# Fitting a helical minibinder to a hydrophobic patch with an acidic rim

How does a small protein cover a greasy surface that is bordered by charge? That was the problem posed by this site on a putative nucleic acid-binding protein from Actinomycetes. Aromatic and aliphatic side chains offered surface to bury, while the carboxylates and backbone groups around them needed either water or a polar partner. Every structure and outcome that follows came from computation, and none from measurement.

The target sequence: MGLMLDTSAVIGWVELQDAGLVRWLLEAADDGVPAIHAVTLGELERGVLEAPDEATKARRGATLRFSREELTVVPLSASAEQAHLFGVVSSAVSRKVSHNDCWITAAALEADDALVTMDHRLAEQLRSAVDGEGHLADWLAARERTLEIKYCSR

The starting 63-residue binder: MTQKEKKRKINFLLFVWQLLKNNREEFEDKELADKHRERLERMMEEIAKDSPELQKLVKEGVQ

The predicted pose of the binder on its target:
């Protein structure tokens, strides 16, 4: 099973070298390079532009370059499937969950990837939606699937 | 795999390798962490076996 990293996981692994992600990255070592969504590149670009000093800008720039060049980048797709899954995910979670996180989750569902995150709210909201009743749970049940959520606190 | 795909895989494995090395003290099972690093080294060497460029990348990355 492949891994889709959200923006928090990319920063945690690539920039901060957080050890909590290591076991899932080792699982991916035999498969393919982990994936990110194009919206994560957008968030990293914004972080470079908003950097308060040169040291932060350089660190964020290195994270952006590694992510763009070395990870699998899933596009923001005009496909009906990704758009439908965005609707399914965004309707199942709190409005405090960003649209970018909903796009990342939609891409993970489309690819049948596990979602790796360090965002507690996203992990909690998605686990509740998967285990509860609603459009996301129905979509998964119809396909005899689940969404694996690999959460690591900072 | 193409040369570019091999390089991407090696760079990913090097980042995991560095994560294990830099955070060794935080693991309960330090011997297991070392074993994982050694496994990653073997994987990278196999990927790089026919490419001096990639062999240099691996050697410099694990120094």
């Amino acid at each position: 099973m492949g891994l889709m990293l959200d923006t928090s996981a990319v920063i945690g692994w690539v920039e901060l070298q957080d050890a909590g992600l290591v076991r899932w990255l080792l699982e991916a070592a035999d498969d393919g390079v982990p994936a990110i969504h194009a919206v994560t590149l957008g968030e990293l670009e914004r972080g470079v532009l908003e950097a308060p000093d040169e040291a932060t800008k350089a660190r964020r720039g290195a994270t952006l370059r590694f992510s763009r060049e070395e990870l699998t980048v899933v596009p923001l797709s005009a496909s009906a499937e990704q758009a439908h899954l965005f609707g399914v995910v965004s309707s199942a979670v709190s409005r405090k969950v960003s649209h970018n996180d909903c796009w990342i989750t939609a891409a993970a569902l489309e690819a049948d990837d596990a979602l790796v995150t360090m965002d507690h709210r996203l992990a909690e909201q998605l686990r509740s939606a998967v285990d509860g009743e609603g459009h996301l749970a129905d979509w998964l049940a119809a396909r005899e699937r689940t969404l694996e959520i690999k959460y690591c606190s900072r | 795999m193409t040369q570019k795909e091999k390089k991407r895989k090696i760079n990913f494995l090097l980042f995991v390798w560095q994560l294990l090395k830099n955070n060794r003290e935080e693991f309960e099972d330090k011997e297991l962490a070392d074993k994982h690093r050694e496994r990653l080294e073997r994987m990278m060497e196999e990927i790089a076996k026919d490419s001096p460029e990639l062999q240099k990348l691996v050697k410099e990355g694990v120094q």

The binder's first helix lay along the site, with Phe12 and Phe15 against target Trp13, and Val16 against target Leu25 and Leu26. Its second helix also covered target Leu26 and supplied a salt bridge from Arg39 to target Asp30. Each candidate was made from, and compared with, the best design so far, called the reference. All changes were in the binder.

## Lys9Met/His36Trp

With Lys9Met/His36Trp, predicted affinity fell. Lys9, in the first helix, had hydrogen-bonded to the backbone of target Ala29 and Asp31, whereas methionine could only rest against target Gly32 and Val33. In the second helix, tryptophan kept the histidine's contact with target Leu26 and also reached Val22. Losing the hydrogen bonds may have outweighed the added surface, but the two changes could not be separated.

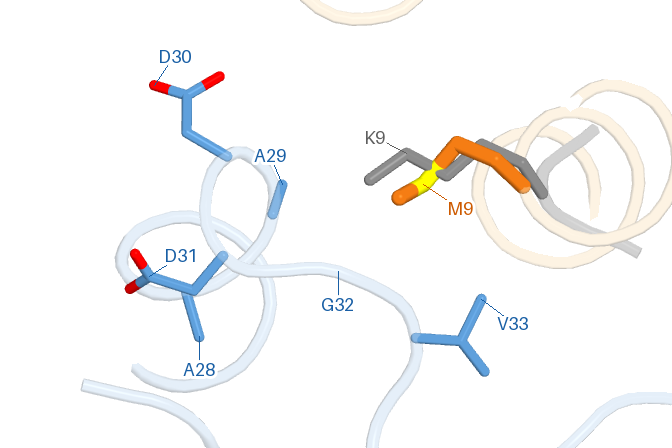
Lys9Met beside target Ala29, Asp31, Gly32 and Val33, with the old side chain in gray, the new one in orange and target residues in blue. Throughout, dashed lines are the polar contacts of just the one model drawn; the text follows the consensus of the predictions, so the two can differ.

## Phe12Met/Leu40Arg

The pair Phe12Met/Leu40Arg was predicted to be severely deleterious. Phe12 had lain against target Trp13, Ala28 and Pro34, and Leu40, in the second helix, against target Leu26. The candidate could not be placed reliably on the target, so its contacts were unknown. Trading a rigid ring for a flexible chain could have been responsible, as could bringing a charge to a hydrophobic surface.

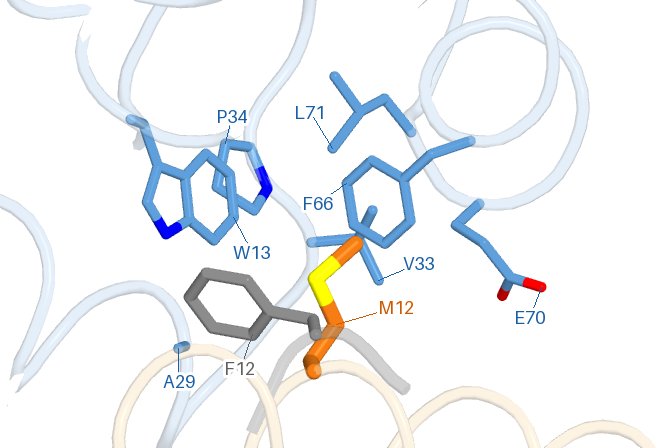
Phe12Met with target Trp13, Val33, Pro34 and Phe66.

## Asn23Lys

Asn23Lys raised predicted affinity sharply. Near the end of the first helix, the asparagine had hydrogen-bonded to the backbone of target Gln17 and touched Ala19. Lysine simply lay against Gln17, and binder Asn22 lost its own hydrogen bond to that residue. These contacts did not explain the gain, although a positive charge might suit a target loop that carries Asp18. This candidate became the reference.

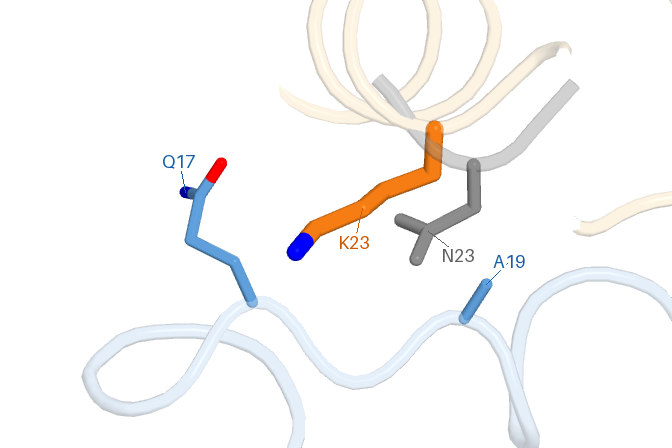
Asn23Lys next to target Gln17 and Ala19.

## Leu20Gln/Leu40Val

Together, Leu20Gln/Leu40Val were expected to hurt badly. The leucines had covered target Val22 and Leu26, respectively, and no dependable model of the new complex emerged. One change made a greasy contact polar and the other shortened a side chain, so either could have loosened the hydrophobic packing.

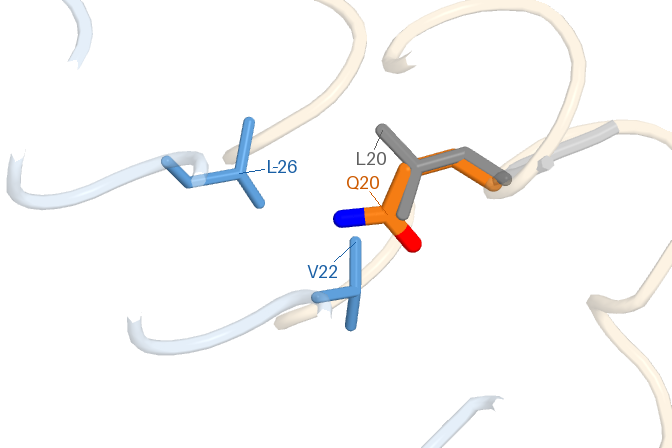
Leu20Gln near target Val22 and Leu26.

## Lys9Arg/Leu20Val

Predicted affinity dropped steeply for Lys9Arg/Leu20Val. Arginine kept the hydrogen bond to the backbone of target Ala29, lost the one to Asp31, and shifted from Val33 to Gly32. Valine only grazed target Val22, which leucine had covered. Both changes preserved chemical character, suggesting that reach or shape mattered at one or both positions.

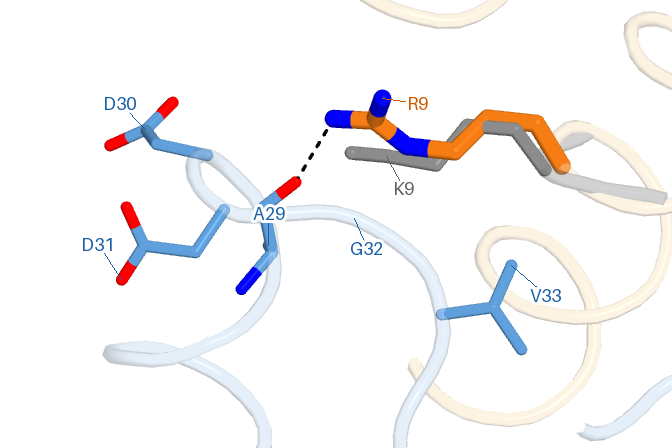
Lys9Arg alongside target Ala29, Asp31, Gly32 and Val33.

## Leu40Lys

On its own, Leu40Lys was predicted to be very harmful. The leucine had packed against target Leu26, and with lysine the binder's placement became uncertain. An ammonium group is costly to take out of water, and a leucine offers it nothing in return. The likely lesson was that position 40 needed a well-fitting nonpolar side chain, consistent with the earlier arginine and valine candidates.

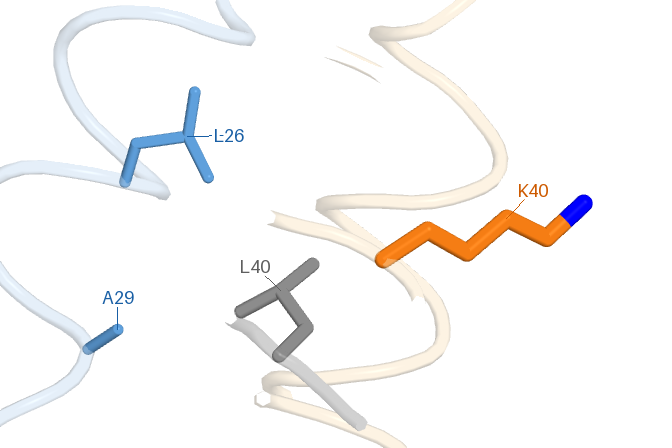
Leu40Lys, superimposed on the reference's pose, near target Leu26 and Ala29.

## Arg8Gln/His36Asp

The combination Arg8Gln/His36Asp was predicted to be beneficial. Early in the first helix, Arg8 had hydrogen-bonded to the backbone of target Leu71. Glutamine kept that bond, added one to the backbone of Glu69, and lay against Glu70. Aspartate touched target Leu26, as histidine had. Neither change could be credited alone, and both were carried into the new reference.

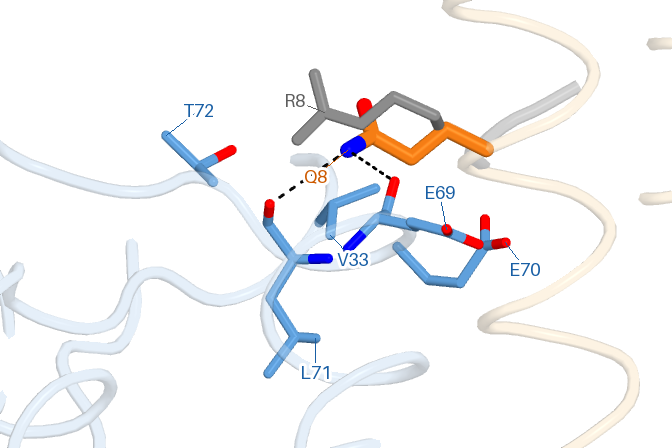
Arg8Gln beside target Glu69, Glu70 and Leu71.

## Phe12Leu/Lys23Arg

Phe12Leu/Lys23Arg brought a large fall in predicted affinity. In the reference, Phe12 touched target Trp13, Leu25, Val33 and Pro34, but leucine reached only Trp13 and Pro34. Where lysine had rested on target Gln17, arginine hydrogen-bonded to the backbone of target Leu16 and Gln17. Those new bonds did not rescue the candidate, though the pairing left each change's share unclear.

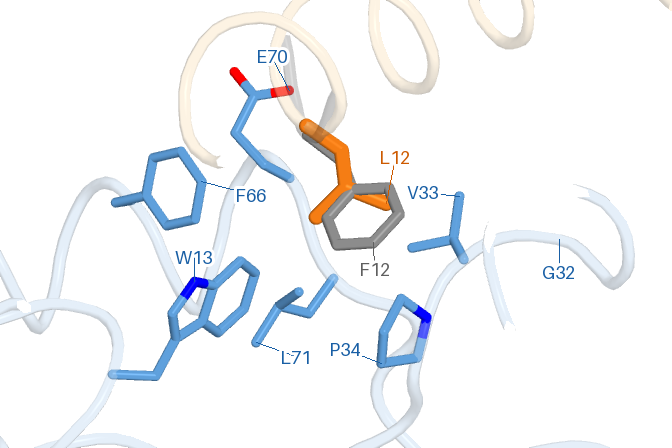
Phe12Leu among target Trp13, Val33 and Pro34.

## Gln3Phe

Gln3Phe was predicted to be neutral. At the start of the first helix, neither side chain made lasting contact with the target, so the ring presumably had nothing to bury itself against. The reference kept its glutamine.

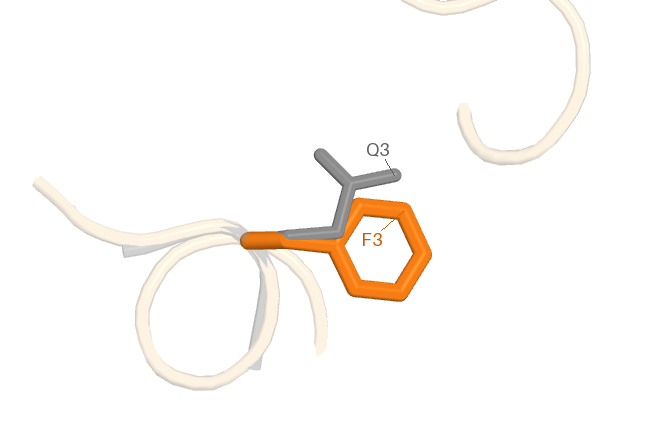
Gln3Phe, with no target residue close enough to draw.

## Val62Ile

Predicted affinity held about level with Val62Ile. This position lay in the third helix, and neither valine nor the slightly larger isoleucine engaged the target steadily. The change was not kept.

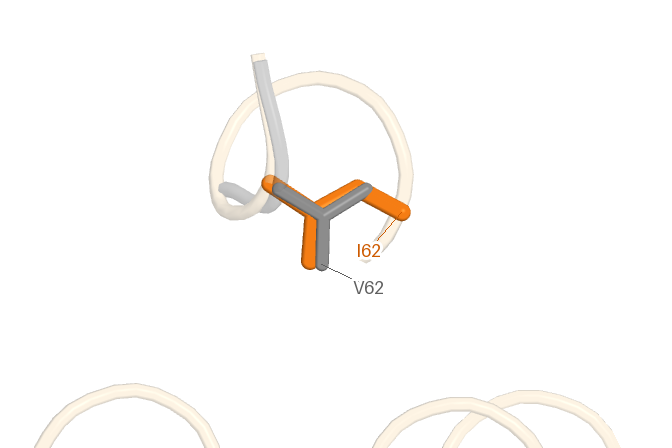
Val62Ile, with no target residue within drawing range.

## Phe15Arg/Leu20Ala

For Phe15Arg/Leu20Ala, the prediction was strongly deleterious. Phe15 had touched target Trp13, Val14 and Phe66, and arginine retained the aromatic partners but lost Val14. Alanine at position 20 touched target Leu26 instead of Val22, and binder Lys9 lost its bond to the backbone of target Ala29. A charge among hydrophobic residues, the missing leucine, or both may have unsettled the helix's fit.

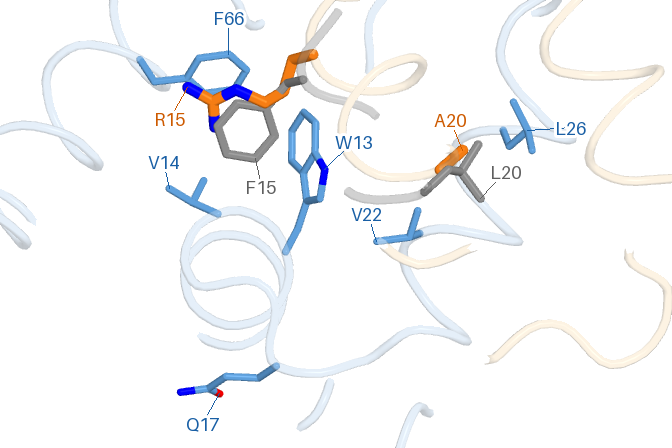
Phe15Arg/Leu20Ala with target Trp13, Val14, Val22, Leu26 and Phe66.

## Phe15Val/Lys23Ala

Phe15Val/Lys23Ala was expected to hurt considerably. Valine stayed against target Trp13 and Phe66 but no longer met Val14. Alanine gave up the lysine's contact with target Gln17 and scarcely reached Ala19. Since lysine had been so helpful in the earlier prediction, its removal was a plausible cause, and the effect of valine itself remained unknown.

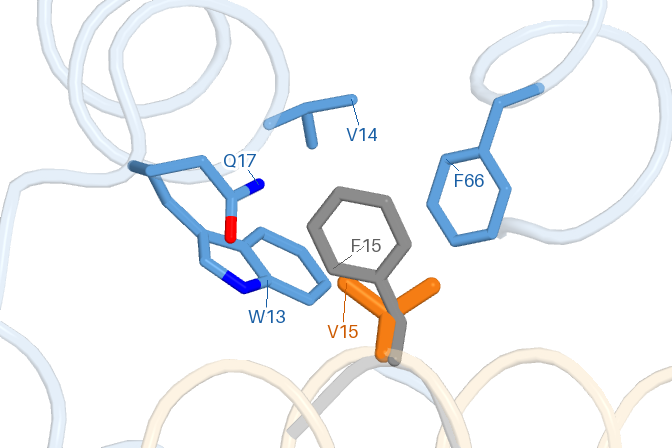
Phe15Val near target Trp13, Val14 and Phe66.

## Phe12Leu

Made alone, Phe12Leu lowered predicted affinity greatly. Leucine still met target Trp13, Val33 and Pro34, but it lost the ring's contact with Leu25, as did binder Val16. This change was therefore enough to account for the earlier result with Phe12Leu/Lys23Arg. Hydrophobicity alone seemed insufficient here, and the broad, flat ring probably filled the space better.

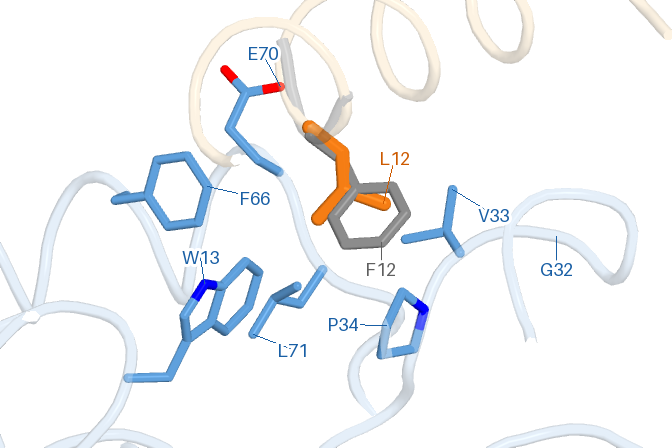
Phe12Leu against target Trp13, Val33, Pro34 and Phe66.

## Gln8Met

Gln8Met was predicted to be harmless, with no clear benefit. Methionine kept the packing against target Glu70 but lost glutamine's hydrogen bonds to the backbone of Glu69 and Leu71. Those bonds were apparently dispensable, perhaps because water could satisfy the same groups at this edge of the site. Glutamine stayed in the reference.

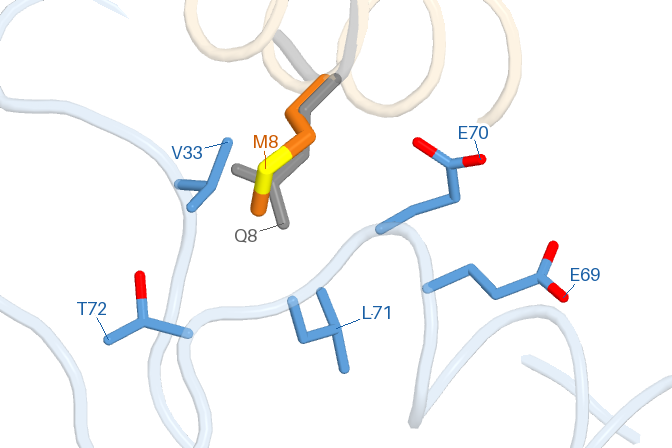
Gln8Met beside target Glu69, Glu70 and Leu71.

## Phe15Trp

With Phe15Trp, predicted affinity fell a long way. Tryptophan touched the same target residues as phenylalanine, namely Trp13, Val14 and Phe66, but contacts elsewhere suffered. Binder Phe12 slipped from target Leu25 toward Ala28, Arg39 lost a hydrogen bond to the backbone of target Leu26, and Met43 left target Asp30. The larger ring may have wedged the binder out of position.

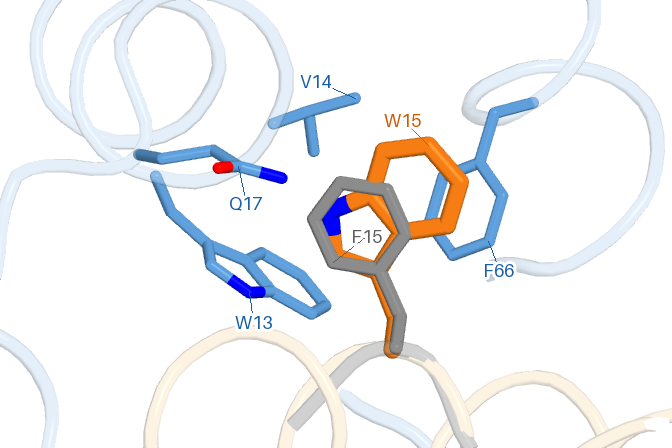
Phe15Trp among target Trp13, Val14 and Phe66.

## Phe15Ala

Phe15Ala was predicted to be helpful. Alanine gave up the contacts with target Trp13 and Val14 and touched only Phe66, so added contact at this position could not explain the gain. One reading was that space was tight and a methyl group let the helix settle. That fitted the tryptophan result, and the arginine and branched valine, each tested only with a second change, did not contradict it. This candidate became the reference.

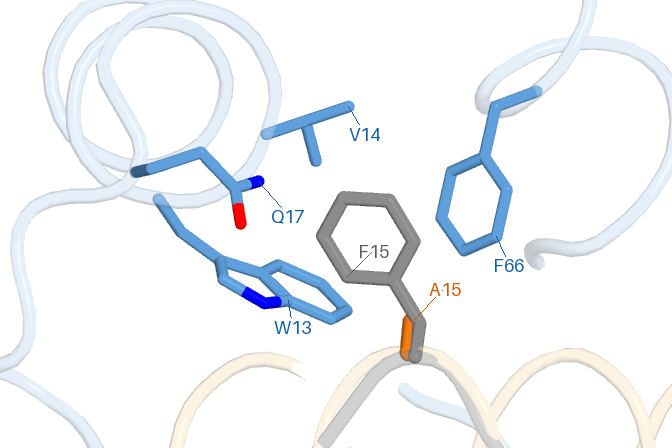
Phe15Ala near target Trp13, Val14 and Phe66.

## The design carrying Arg8Gln/Phe15Ala/Asn23Lys/His36Asp

That last reference was the best design overall. Its predicted affinity was far above that of the starting binder, and its interface was modelled with confidence.

Its sequence: MTQKEKKQKINFLLAVWQLLKNKREEFEDKELADKDRERLERMMEEIAKDSPELQKLVKEGVQ

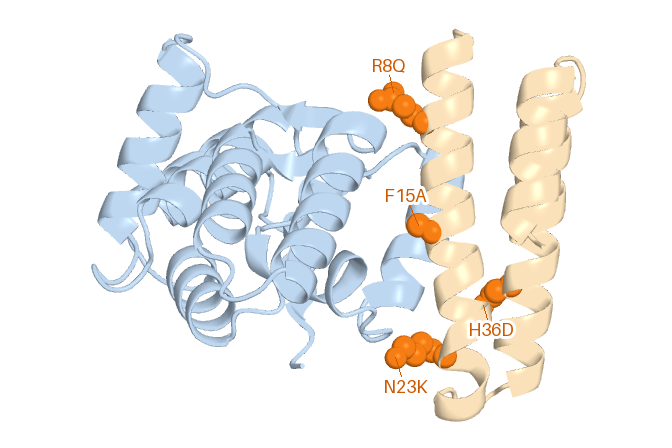
The whole final complex, with the target in pale blue, the binder in pale orange and the side chains that differ from the start as orange spheres.

## What this target asked of a binder

The predictions favored a hydrophobic center of the right shape. The clearest cases were binder Phe12, whose ring spanned target Trp13, Leu25, Val33 and Pro34, and binder Leu40 against target Leu26. Leucine on target Val22 also looked preferable at position 20, although it was only replaced alongside other changes. At position 15, facing target Phe66, small alanine was favored over either aromatic ring.

At the rim, the predictions favored lysine at position 23, beside target Gln17 and Ala19, and more tentatively Lys9, bonded to the backbone of target Ala29. Gln8 and Asp36 were favored as a pair, though methionine served about as well at position 8. Binder Asn11 and Arg39 paired with target Glu70 and Asp30, and Leu13, Val16, Leu19, Phe27 and Met43 completed the packing, but none of these was varied.

The things to avoid, by these predictions, were a smaller aliphatic side chain at position 12, a positive charge at 40, extra bulk at 15, and probably a shorter or polar residue at 20. Added hydrophobicity at positions 3 and 62, which made no steady contact with the target, brought no predicted gain.